Side chains at the interface of a minibinder and an anti-sigma factor antagonist

The surface this binder covers is a mostly helical patch on an anti-sigma factor antagonist from Spirochaetia. It combines aliphatic side chains, a stretch of small residues such as serine and glycine, and several arginines.

The target sequence is: MDSISRNRKGDVDILTVKGNIQHTDSPVFEKELERTLEQGSRLIVLDLTAVQHICSSALGALISVKRRIRRHEGDVRIVTTAGDVLRVLQITLLDRVFLVFDNLDAAVHSYQVRGQGHETP

The starting binder, 70 residues long, is: MDFVSEAVRVLGELSEKIERHPNSPHHGLLKSVAADLIKRLRRMVAEEGTEADRAEFRRILRRIAEAAAQ

Backbone model:
Amino acid sequence: MDSISRNRKGDVDILTVKGNIQHTDSPVFEKELERTLEQGSRLIVLDLTAVQHICSSALGALISVKRRIRRHEGDVRIVTTAGDVLRVLQITLLDRVFLVFDNLDAAVHSYQVRGQGHETP
Amino acid sequence: MDFVSEAVRVLGELSEKIERHPNSPHHGLLKSVAADLIKRLRRMVAEEGTEADRAEFRRILRRIAEAAAQ
């Protein structure tokens, strides 16, 4: 795992991960997600488009984070495109637990408009 | 819907998939995800689960234990 960078668009916090998320990265990955919650984030987009592989323990970390954030009426929504990460989510059925988008703007806008989305701001 | 209930349902389907497809090239991945999910769901079900969630989680765990014992 090479980096986790953060950005904010309106009320949405965007976490962008670069590099593979291997078992040895899972503790750092989970800690960074927990820090984001502790800082008061409610609406998280996890951008995994630059991630080629994700391990099972990192998927478990996402489950724990989603549980905690939903207690505060928030969510974690995932961005990934065709590739191993999307395939892993589908094979493990975790695409039923998380909302998955193929582009960042769609994921961000999913928080701003209930039922029907507009492209901006 | 209820996140805990959905996660328990996914665990149940994952467990059935593991049992049904022991020779799948994804068998190791499925088992690893199921193990991690069980570990995390145990706390979630205890703290936030309904009686239905708890009953279903116990049923899944019992079935996994029976399969391991034969």

Every structure and outcome described here is computed, and none is measured.

The binder's first helix runs across target residues I91 to V97 and reaches I63, K66, R67 and R70. Its second helix extends from target V88 and T92, past S56 and G60, to R71. Each design makes one substitution in the current lead, initially the starting binder, so substituted positions always belong to the binder.

The V to I variant at position 10, in the first helix, is predicted to bind about as well as the current lead. Valine rests against target L93 and V97, whereas isoleucine leans on target R96. The exchange appears to be even, and valine stays.

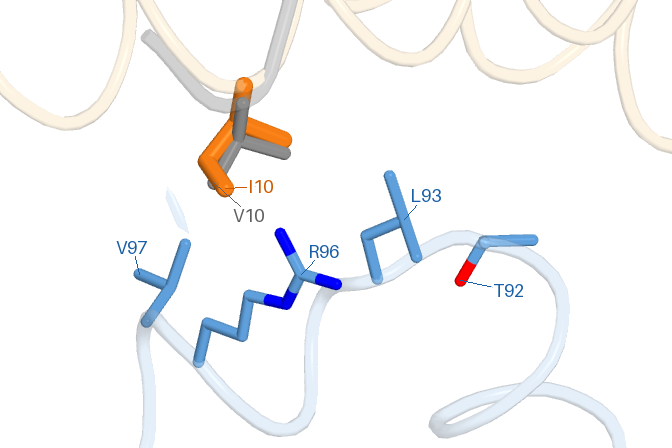
V to I at position 10, with the old side chain gray, the new one orange, and target T92, L93, R96 and V97 blue. Each close-up shows one of several predicted models, with close polar atoms joined by dashes; the text counts only contacts that most of the models share.

F to N at position 3 is predicted to give far weaker binding than the current lead. Phenylalanine, early in the first helix, lies against target I63, K66, R67, R70 and V97. With asparagine, the binder cannot be placed reliably. A small polar amide is probably a poor replacement for a broad nonpolar ring.

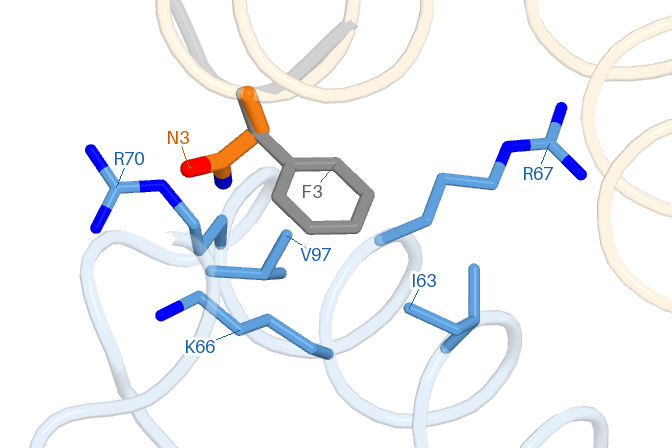
F to N at position 3, laid onto the earlier design's pose, with target I63, K66, R67, R70 and V97.

Relative to the current lead, V to L at position 33 weakens the predicted association. This second-helix valine touches target S56 and T92. Leucine keeps T92 but trades S56 for L94, and binder D36 loses its hydrogen bonds to target S56 and the S57 backbone. The longer side chain may disturb the fit one helical turn away.

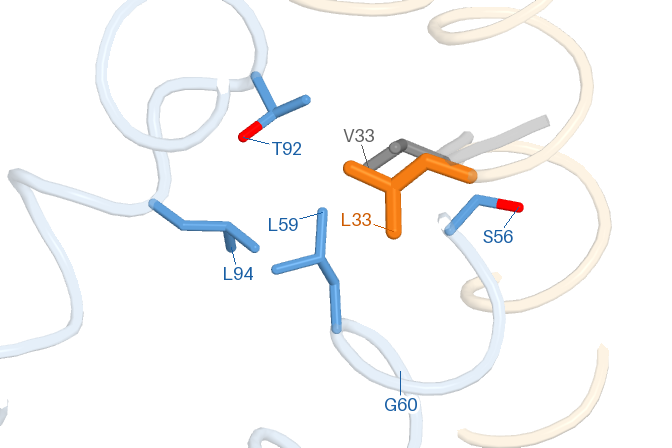
V to L at position 33, with target S56, L59, G60, T92 and L94.

For F to M at position 3, the computed verdict on binding is neutral. Methionine retains target I63, K66 and R67 but gives up R70 and V97. Meanwhile binder E6 settles against target R96, and binder E13 against target L93, which may compensate. The lead keeps phenylalanine.

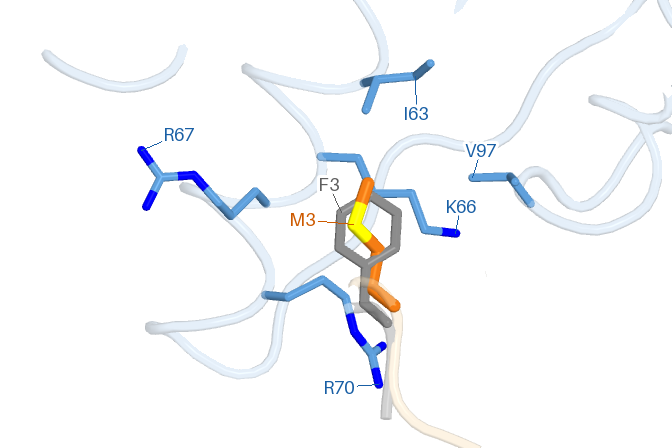
F to M at position 3, with target I63, K66, R67, R70 and V97.

Modelling E to R at position 48 suggests much poorer binding. This second-helix glutamate forms salt bridges with target R67 and R71. The arginine variant has no dependable bound arrangement, but repulsion between like charges is a likely cause.

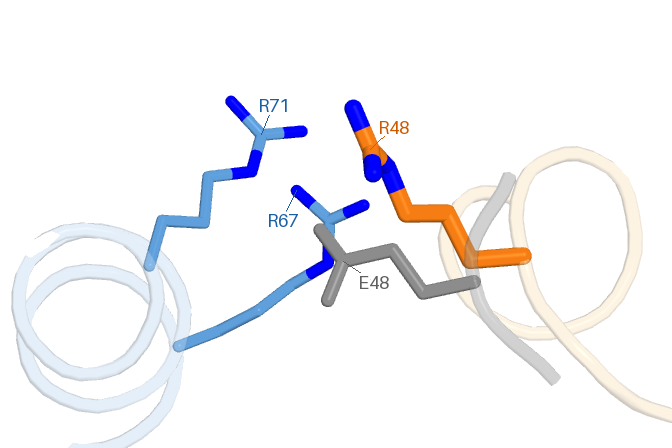
E to R at position 48, with target R67 and R71.

With E to W at position 13, predicted binding comes out far weaker than for the current lead. The first-helix glutamate makes a salt bridge with target R96, while tryptophan only lies against it. Added bulk apparently cannot replace the charge pairing.

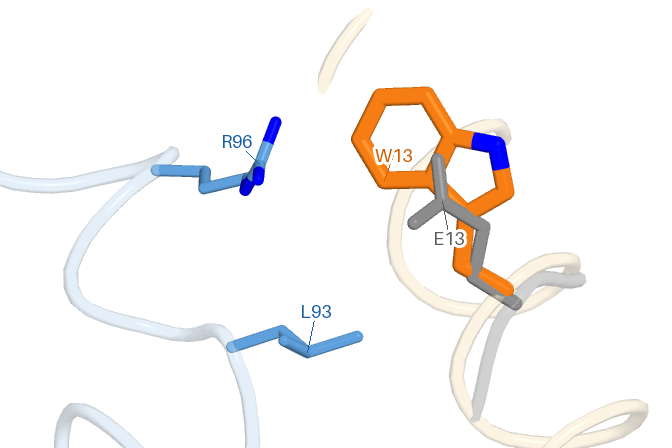
E to W at position 13, with target L93 and R96.

The A to S variant at position 7 is predicted to be a better binder than the current lead. Alanine, in the first helix, has no persistent target contact, and serine only grazes target V97. Serine adds a hydroxyl with little bulk, but so faint a contact does not explain the gain. This design becomes the lead.

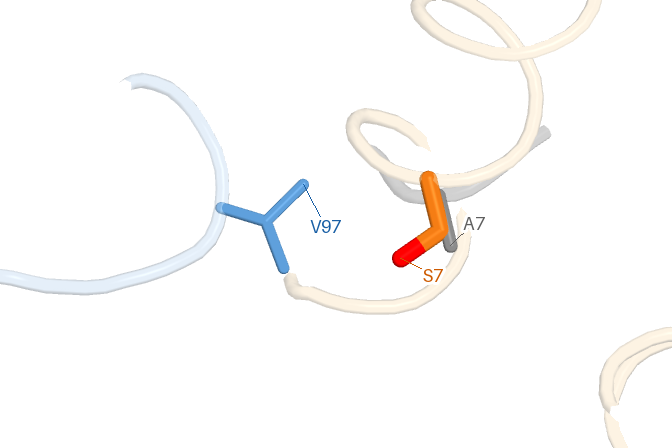
A to S at position 7, with target V97.

D to F at position 2 is expected to give much weaker binding than the current lead. Aspartate, in the loop before the first helix, just brushes target R70. Phenylalanine finds no lasting partner, and binder D36 stops packing against target S57. Losing a negative charge near the target's arginines may matter more than the light contact implies.

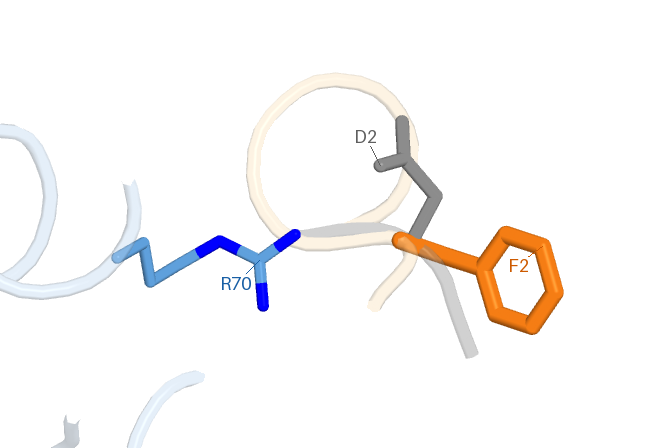
D to F at position 2, with target R70.

Compared with the current lead, K to Y at position 17 greatly weakens the modelled association. Lysine reaches from the first helix to hydrogen bond with the backbone of target I91, whereas tyrosine holds no stable contact. A flexible chain tipped with an amine can probably reach that backbone where a rigid ring cannot.

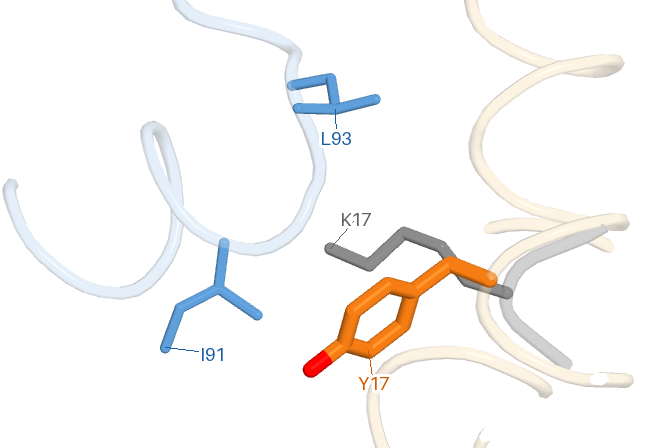
K to Y at position 17, with target I91 and L93.

For F to L at position 3, the predicted effect on binding is unfavorable. Leucine keeps target K66, R67 and R70 but loses I63 and V97. Binder V10 also leaves target V97, and binder L37 leaves target I63. New packing of binder R40 and M44, against target A61 and I63 respectively, seems not to make up the loss.

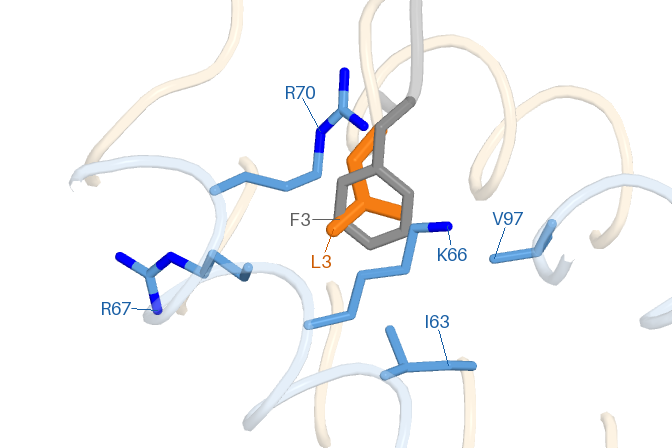
F to L at position 3, with target I63, K66, R67, R70 and V97.

The calculation for K to W at position 17 points to poorer binding. Like tyrosine, tryptophan gives up the hydrogen bond to the target I91 backbone and makes no consistent contact in return. This supports a role for that bond, though the contacts do not say why tryptophan costs less.

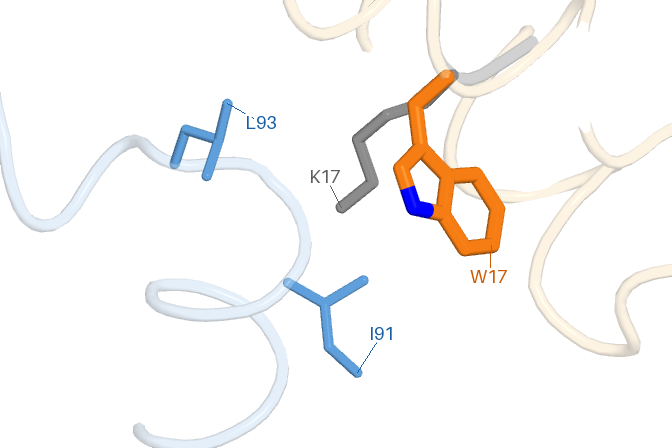
K to W at position 17, with target I91 and L93.

With F to I at position 3, computed binding is weaker than for the current lead. Isoleucine retains only target K66 and R67, and binder V10 loses target V97, although binder M44 gains target I63. Phenylalanine and methionine both reach I63 from position 3 while leucine and isoleucine do not, so reach may matter as well as hydrophobicity.

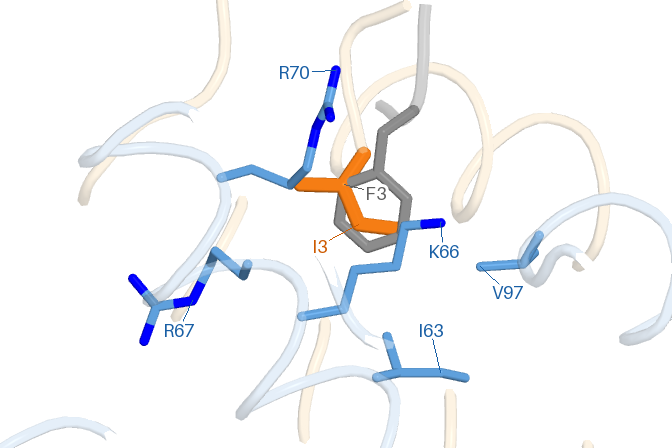
F to I at position 3, with target I63, K66, R67, R70 and V97.

The S to H variant at position 7 is predicted to be a far worse binder than the current lead. Serine sits at the edge of target V97, and histidine leaves the binder's placement uncertain. Since alanine and serine are both accommodated, the ring may simply be too large.

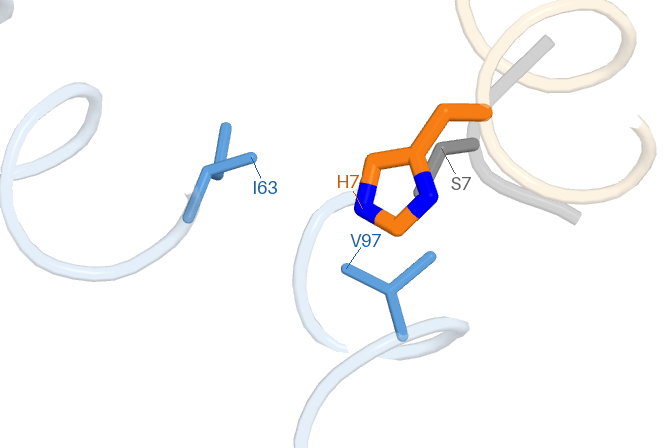
S to H at position 7, with target I63 and V97.

R to D at position 43 is expected to give stronger binding than the current lead. Old and new side chains alike only skim target R67 from the second helix, so packing offers no explanation. More plausibly, the charge reversal turns repulsion into attraction, which needs no close contact. D43 joins S7 in the lead.

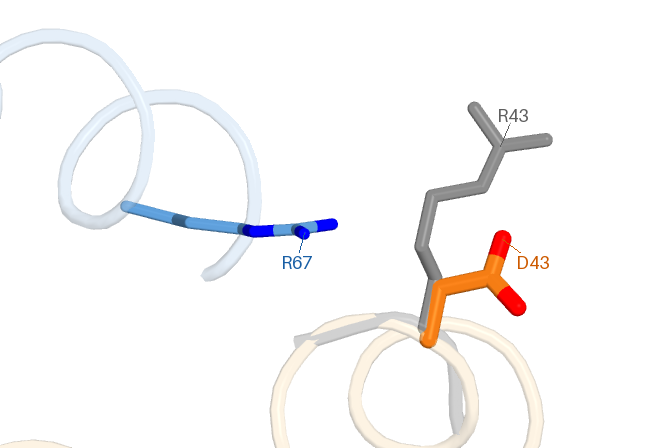
R to D at position 43, with target R67.

Relative to the current lead, I to V at position 38 leaves the predicted association about the same. Neither side chain engages the target steadily from this second-helix site, so removing a carbon probably changes little at the interface. Isoleucine stays.

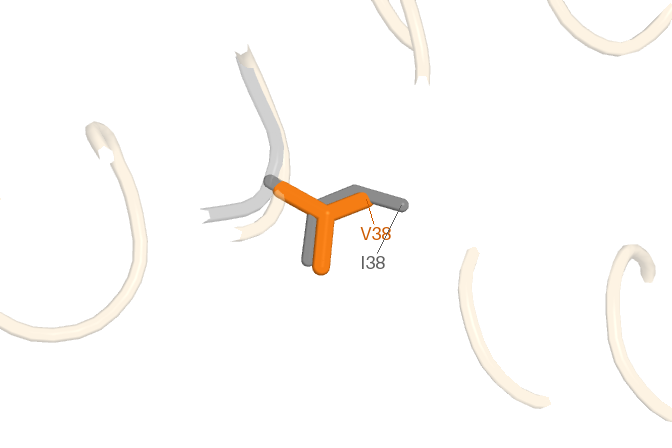
I to V at position 38, with no target residue near enough to draw.

For F to L at position 3, now in the lead carrying D43, the computed verdict is unfavorable. Leucine again touches target K66, R67 and R70 without I63 or V97, and binder V10 again loses target V97. The repeat strengthens the inference that this nonpolar patch needs covering.

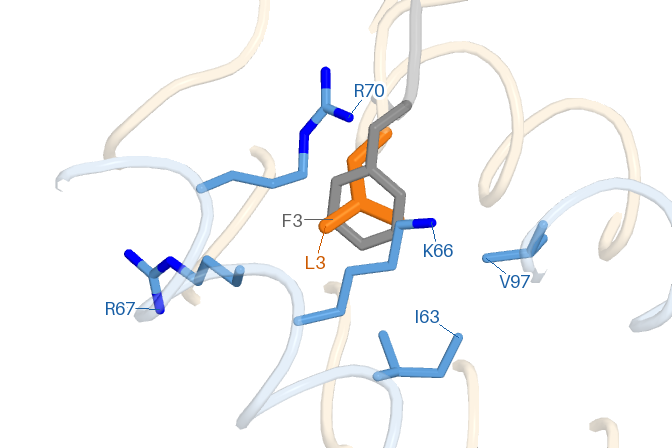
F to L at position 3, with target I63, K66, R67, R70 and V97.

Modelling E to Q at position 48 suggests far poorer binding. Glutamate lies against target R67 and pairs with the charges of R67 and R71, while glutamine scarcely reaches R71. The two side chains are nearly the same shape, so this result, like the arginine variant, points to a need for negative charge.

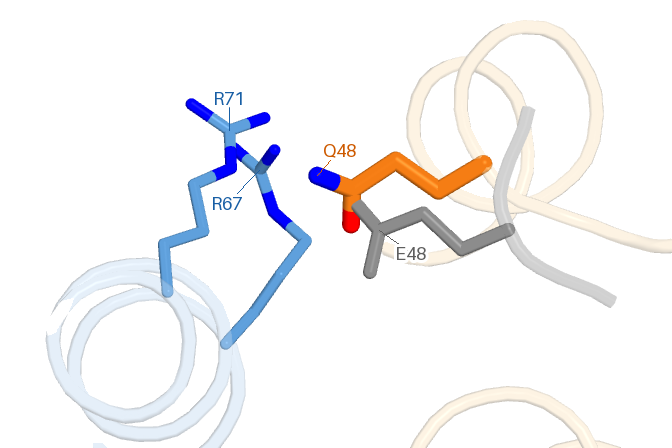
E to Q at position 48, with target R67 and R71.

With V to L at position 10, predicted binding comes out much weaker than for the current lead. Valine in this lead contacts target L93, R96 and V97, and leucine drops R96. Packing is also lost between binder E13 and target L93, and between binder E48 and target R67. Valine and the tolerated isoleucine both branch at the beta carbon, a shape that may seat the helix better.

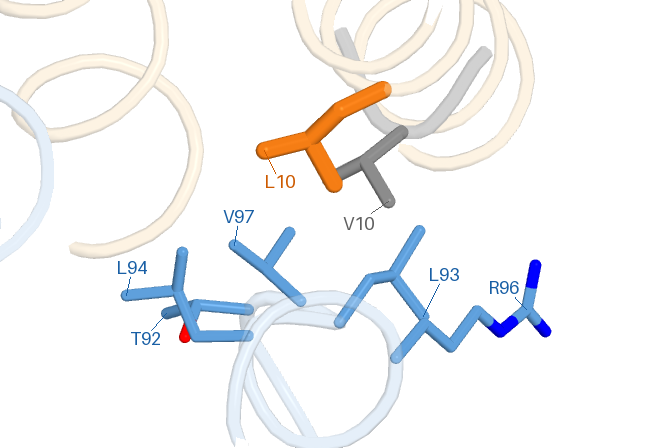
V to L at position 10, with target T92, L93, L94, R96 and V97.

The D to E variant at position 36 is predicted to be a better binder than the current lead. Aspartate, in the second helix, hydrogen bonds to target S56 and the S57 backbone, whereas glutamate rests against both residues without those bonds. Its extra methylene may allow an easier fit at the same charge, though the contacts alone do not account for the gain. The substitution is kept.

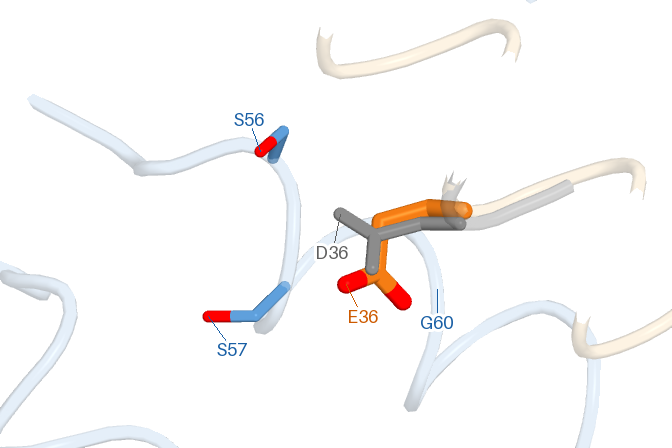
D to E at position 36, with target S56, S57 and G60.

The best design overall combines A to S at position 7, R to D at position 43 and D to E at position 36, and is predicted to bind far better than the start.

Its sequence is: MDFVSESVRVLGELSEKIERHPNSPHHGLLKSVAAELIKRLRDMVAEEGTEADRAEFRRILRRIAEAAAQ

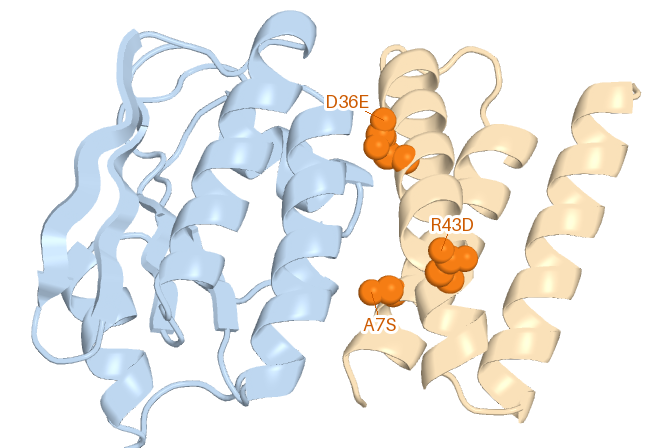
The whole final complex, with the target pale blue, the binder pale orange, and side chains that differ from the start as orange spheres.

In this confidently modelled complex, the predictions favor nonpolar side chains of particular shapes. Binder position 3 wants phenylalanine or methionine to reach target I63, position 10 a beta-branched residue, and position 33 valine over leucine. Binder L14, H26, L29, L30, L37 and M44 supply further packing, and binder R40 links target E30, G60 and S64, though no design varies these positions.

The predictions also favor acidic side chains facing the target's arginines. Binder E13 pairs with target R96, binder E47 with target R67, and binder E48 with target R67, R70 and R71, while aspartate is preferred nearby at binder positions 2 and 43. Elsewhere on the binder, lysine suits position 17, where it reaches the target I91 backbone, glutamate suits position 36, and a small serine suits position 7. The choices to avoid are asparagine or branched aliphatics at position 3, leucine at 10 or 33, aromatic rings at 2, 7, 13 or 17, and loss of the negative charge at 48.